The target was a bacterial ATPase, with this sequence: MRIESFRDLLNWTSGYHQHLSHCLARSAKHHSDERSKMLLDHLADKEIQLSDTVSGFKEIAADNALSTWCTEHLDQHPLLDNTVDDKAFAAMTNAEIITEVENLHQQLILLYQNLLGRSHPPQMQQLLVEIHDLEKSEAQQMMQGANRLEDI

The starting design was a 68-residue minibinder: SERARRLREEVERVYERRERRLRAEARRSGRSREIQRLLYLLRFKYITAQILIEQGQEEKAKRLFLDN

Predicted structure:
Amino acid sequence: MRIESFRDLLNWTSGYHQHLSHCLARSAKHHSDERSKMLLDHLADKEIQLSDTVSGFKEIAADNALSTWCTEHLDQHPLLDNTVDDKAFAAMTNAEIITEVENLHQQLILLYQNLLGRSHPPQMQQLLVEIHDLEKSEAQQMMQGANRLEDI
Amino acid sequence: SERARRLREEVERVYERRERRLRAEARRSGRSREIQRLLYLLRFKYITAQILIEQGQEEKAKRLFLDN
Repeated sequence: MRIESFRDLLNWTSGYHQHLSHCLARSAKHHSDERSKMLLDHLADKEIQLSDTVSGFKEIAADNALSTWCTEHLDQHPLLDNTVDDKAFAAMTNAEIITEVENLHQQLILLYQNLLGRSHPPQMQQLLVEIHDLEKSEAQQMMQGANRLEDI
Repeated sequence: SERARRLREEVERVYERRERRLRAEARRSGRSREIQRLLYLLRFKYITAQILIEQGQEEKAKRLFLDN
């Protein structure tokens, strides 16, 4: 998929979380362990909430004429939604689930860190910082919540 | 330019007031995740409005930030 605008970047990001939510929910239906089903459903719910939050940024960005020349690099990266099996977590332990979900978030955070490391107009840099910081904060809170569920 | 300057200052004043209100609500309710998300959205909207003003799109900036 070719990313040609800031709105396209945000749409791709929202779709990342939406697809991850789908895979988690599908895996919950096929998992044999009840605690793992609860963890997977919890994470699926948090991923769709994050997708909705990113969609809020997308709606704001739709009303401006921002250049998105920085997004051409996304055409060279595999999209997560093309490579994640929709039952990928069904055979994992809770520890493996938490580790893999954390890793998928770190890959997304790294993508935004790499974008921030490139030269952009100052306005683009400011907007990328906000998204990067949101993704990082939400991932930290999500993993803290997942670990608390394990302790019960 | 003078009109744009006044608009940038008004947007900044409104942003600062809204940001203070949200942070006060977060302290009352603890660290609500919903309020933190609203702060990110508010900052994003504020930055976008300032960009629009800089580009001469003052009416879009008003609709985006002051009418919502």

Nothing here was measured; every structure and every effect on binding was predicted.

We began with R37Q, in the binder's second helix, and the variant's predicted binding paralleled that of the starting design. R37 had rested against target T53 and formed a salt bridge with target E138. Glutamine gave up the bridge but hydrogen-bonded to T53, while binder Y40 shifted its hydrogen bond from the backbone of target D133 to E138. The exchanges may have balanced, and the starting design remained the running best.

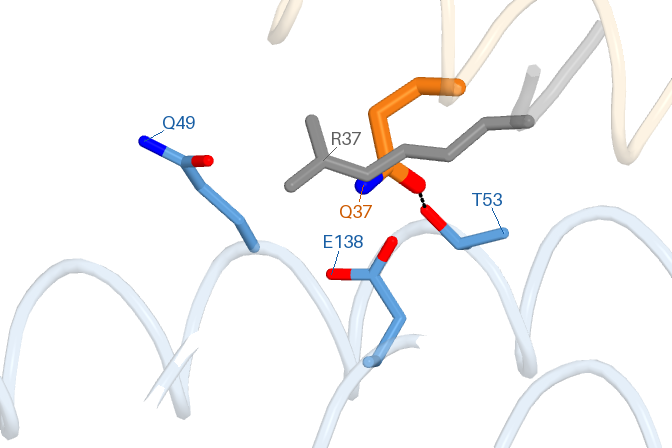
R37Q beside target Q49, T53 and E138, with the old side chain gray, the new one orange and target residues blue. Dashes in these pictures mark polar contacts in a single prediction; the description keeps to bonds found in a majority of the models.

The next step, F44L on the same helix, rendered the binder less potent in the prediction. The phenylalanine had nestled among target F6, F57, I60, L127 and I131, all hydrophobic. Leucine perhaps fitted that patch less well, although the variant could not be placed reliably. F44 stayed.

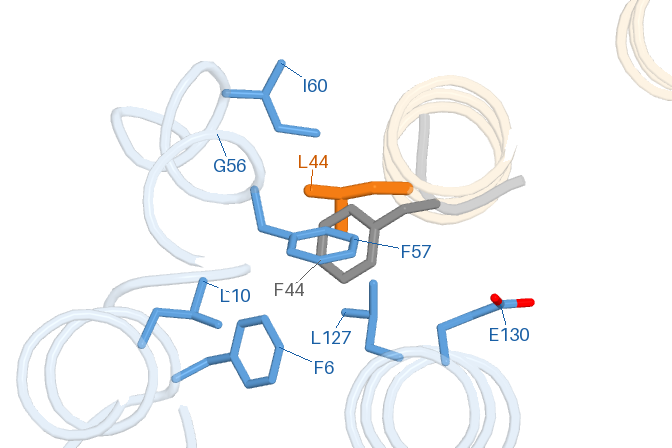
F44L with target residues including F6, F57, I60 and L127.

With R33H and L41F together, the running best was outperformed in modelled binding. R33 had hydrogen-bonded to target Q141 but sat near the like charge of target K46. Histidine eased that pairing, still touched Q141 and hydrogen-bonded to target E138. At binder position 41, the ring kept leucine's contacts with target G56 and F57 and reached T53 too. Either edit could have helped, and both were carried forward.

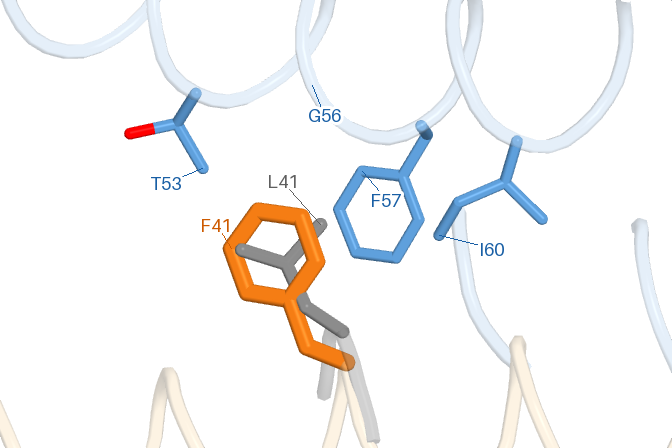
L41F against target T53, G56, F57 and I60.

Carrying Q36R, Y40R, F41A and K45F, the binder formed a far weaker predicted interaction than the running best. Q36 had only grazed target S137, and K45 had leaned on target I60, while both Y40 and F41 had covered target F57. Removing two neighboring rings plausibly stripped away hydrophobic packing, but no dependable arrangement emerged to confirm it. The set was dropped.

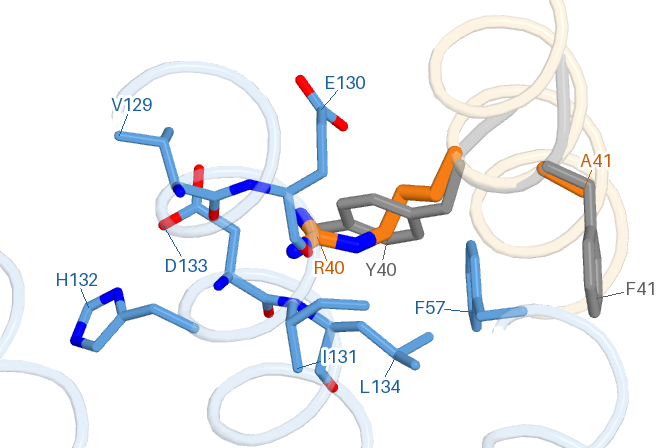
Y40R and F41A, laid onto the earlier design's pose, near target F57, E130, D133 and L134.

Then came Y40V with Q55Y: computed binding deteriorated sharply. Valine still touched target F57 but lost tyrosine's contacts with D133 and L134, including the backbone hydrogen bond. Binder Y55 settled against target A65, which glutamine had only brushed. The shortened side chain at 40 seemed the likelier cause, and neither edit was kept.

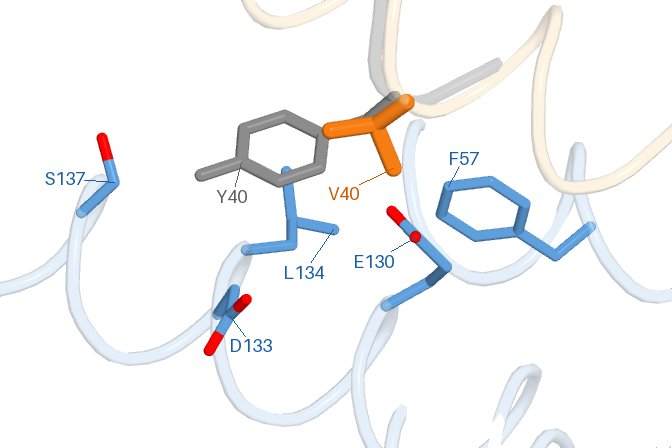
Y40V with target F57, E130, D133, L134 and S137.

A variant with Y40L, F41L, L52A and E54Y was predicted to underperform the running best by a wide margin. It removed the groups that had hydrogen-bonded to target D133 and Q123, along with both rings from positions 40 and 41; binder L52 had hardly met the target. Its placement was uncertain, so the losses could not be separated, and it was set aside.

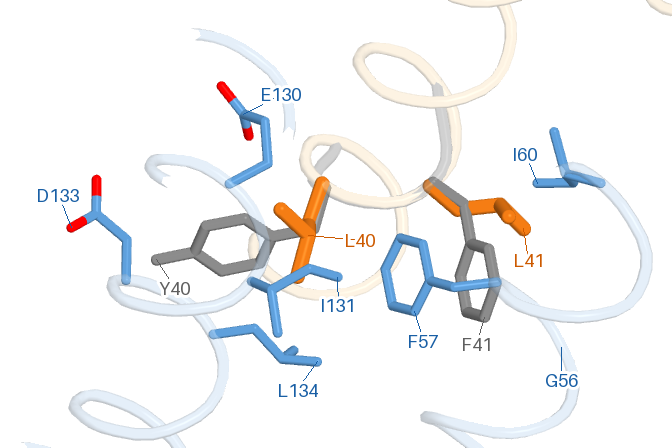
Y40L and F41L, superimposed on the earlier design's pose, near target F57, I60, D133 and L134.

Q55K and L64F made the binder less potent in the model. Lysine traded a glancing contact with target A65 for equally faint ones with N64 and T68. In the binder's third helix, F64 touched target I60 as leucine had. Binder T48 left I60, and both it and binder L52 met target A62. These shifts offered no clear explanation, and the pair was discarded.

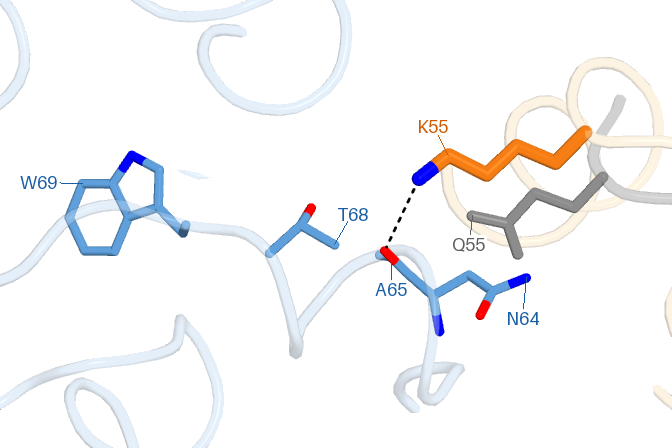
Q55K near target N64, A65, T68 and W69.

When Y40H went in alone, the running best was surpassed in predicted binding. Histidine preserved the packing against target F57, D133 and L134, but hydrogen-bonded to target E130 instead of the D133 backbone. Binder T48 also picked up target N64. A compact polar ring apparently suited this border between hydrophobic and acidic residues, and H40 was adopted.

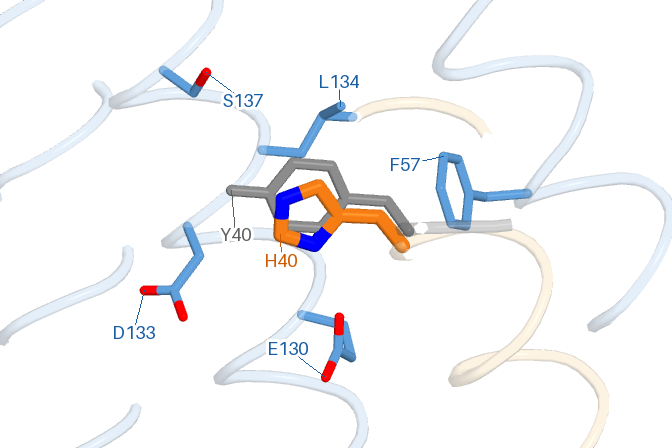
Y40H among target F57, E130, D133, L134 and S137.

Bearing R20E, F44V, L52Y and D67S, the binder formed a stronger modelled interaction than the running best. Valine kept target F57, I60 and L127, let go of F6 and I131, and added E130. Binder Y52 lay against target A62, whereas leucine had met target N64, which binder T48 now also left. Binder positions 20, in the first helix, and 67, in a loop, had no lasting contact before or after. All four edits went forward with no one of them isolated, but position 44 evidently could do without a ring in this setting.

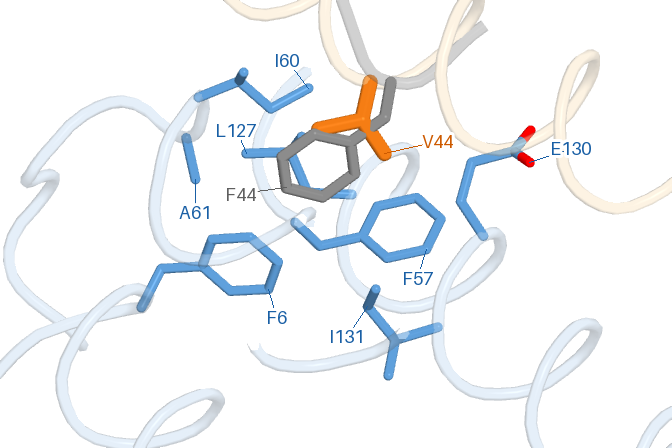
F44V with target residues including F57, I60, L127 and E130.

Next were H33K, H40F, I47V and T48V: predicted binding fell steeply. The histidines had hydrogen-bonded to target E138 and E130, I47 had lain along target Q123, Q126 and L127, and T48 had met target A61 and A62. A phenylalanine side chain cannot replace histidine's hydrogen bond, which may have contributed, but the new contacts could not be established. None of the edits survived.

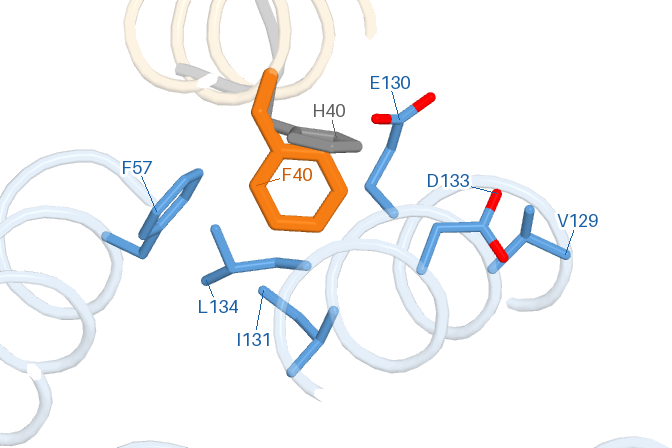
H40F, overlaid on the earlier design's pose, near target F57, E130, D133 and L134.

The variant with Q36N and R63A trailed the running best in computed binding. Asparagine actually gained a hydrogen bond to target S137, which glutamine had only skimmed, and binder position 63, in the third helix, had no stable target contact either way. The contacts did not explain the decline, and both edits were left behind.

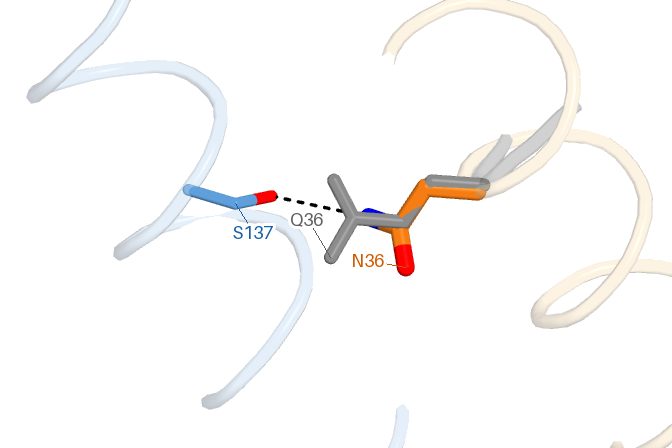
Q36N beside target S137.

T48V alone was predicted to leave the binder about equally potent. Threonine had touched A61 and A62 in a target loop; the similarly sized valine met the hydrophobic target I60 instead. Binder Q55 gained a hydrogen bond to the backbone of target A65, and binder K60 a salt bridge with target D63. The rearrangement brought no net advantage, so T48 remained.

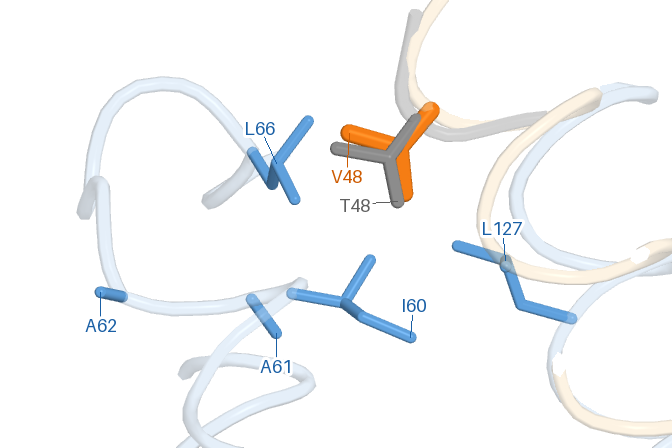
T48V with target I60, A61, A62, L66 and L127.

Once H33N, R37T, F41L and K45Y went in, the running best was by far the better predicted binder, and it stood. H33 and R37 had both held target E138, by a hydrogen bond and a salt bridge, while F41 had covered target F57 and, with K45, target I60. Disturbing polar and hydrophobic contacts at once may have been too much, though the variant had no trustworthy placement.

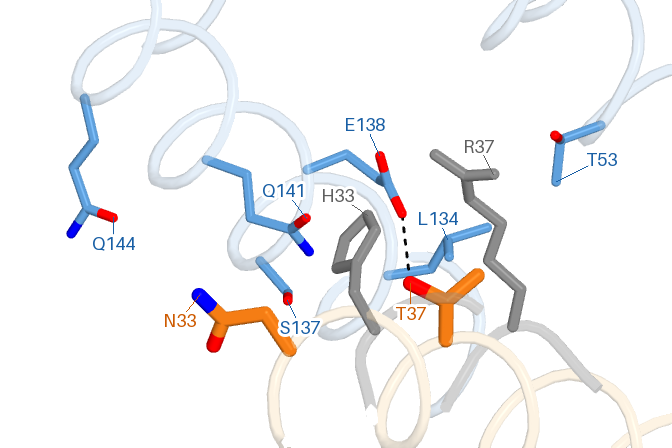
R37T and H33N near target residues including T53, E138 and Q141.

With S32E and R63A, the computed interaction was weaker than that of the running best. Neither binder position consistently touched the target before or after, and the only gain was binder I51 meeting target A65. Contacts gave no explanation, but R63A had now appeared in two setbacks. The pair was not retained.

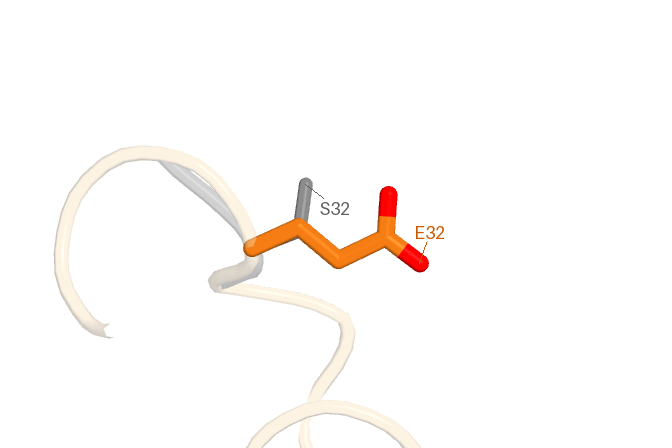
S32E, with no target residue close enough to be drawn.

Another step tried H40K: modelled binding deteriorated. Lysine kept target F57 and L134 and formed both a salt bridge and a backbone hydrogen bond with target E130, yet lost D133. Binder V44 lost target L127, and binder I47 exchanged target Q123 for E130. The charge pair apparently could not make up for the ring's fit and the packing nearby, so H40 stayed.

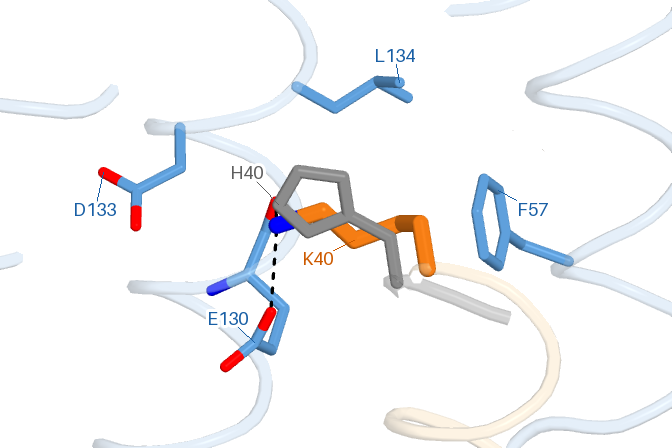
H40K with target F57, E130, D133 and L134.

The Y15F variant's expected binding was on a par with the running best. This first-helix position had no persistent target contact with or without its hydroxyl, which probably explained the indifference. Tyrosine was kept.

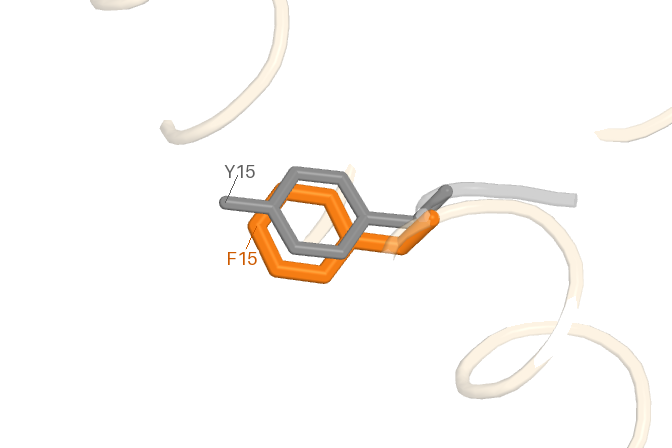
Y15F, with no target residue near enough to show.

S32E by itself left the binder about as potent as the running best in the prediction, and was not adopted. Neither serine nor glutamate held a contact with the target. That pointed to R63A as the likely liability in the earlier pair, perhaps through an effect on the binder's own fold, although R63A was never tried alone.

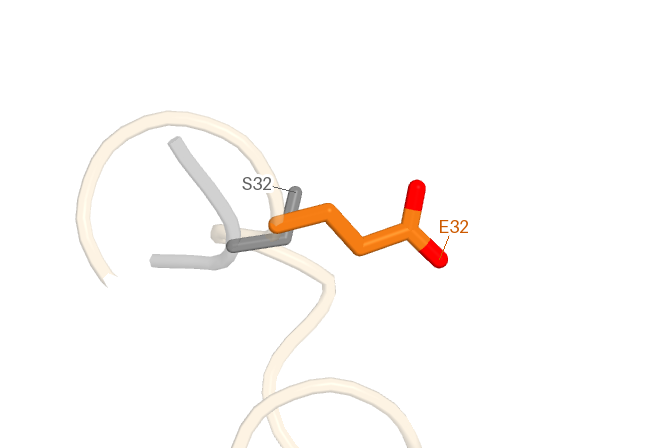
S32E, without any target residue in drawing range.

The best design overall carried R20E, R33H, Y40H, L41F, F44V, L52Y and D67S. Its predicted binding was far better than the start's, and its interface was modelled with confidence. This was its sequence: SERARRLREEVERVYERREERLRAEARRSGRSHEIQRLLHFLRVKYITAQIYIEQGQEEKAKRLFLSN

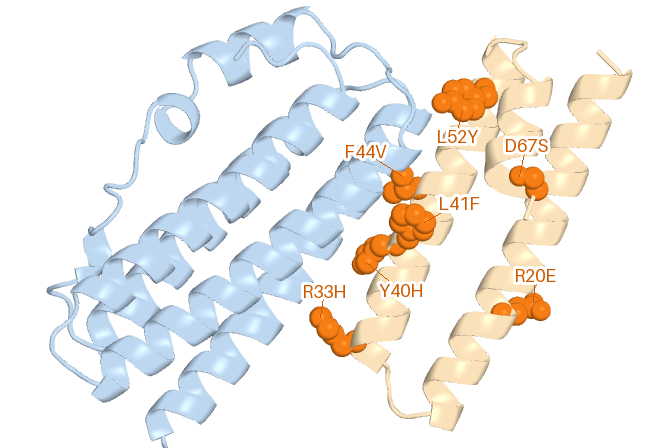
The whole final complex, with the target pale blue, the binder pale orange and side chains that differ from the start as orange spheres.

So what did this target want? The predictions favored a binder whose second helix laid hydrophobic side chains across target F57, I60 and L127: phenylalanine at 41, valine at 44 and isoleucine at 47, supported by binder K45 and L64. At binder position 40 they favored histidine, which packed against the target while hydrogen-bonding to its E130, and this was the one gain traced to a single edit.

Around that core, the favored design supplied polar partners: binder H33 and R37 for target E138, binder R43 for target E130, and binder E54 for target Q123. Binder T48, I51 and Y52 covered the target loop around A62. There was some latitude, since glutamine at 37 and valine at 48 were each tolerated when tried.

The predictions argued against lysine at 40, against leucine in place of phenylalanine at 44 and, less directly, against losing binder R63. The largest losses all came from combined edits that replaced the polar ring at 40 or the phenylalanine at 41. An added hydrogen bond or salt bridge was no guarantee of improvement; the predictions favored making such bonds while preserving the packing around them.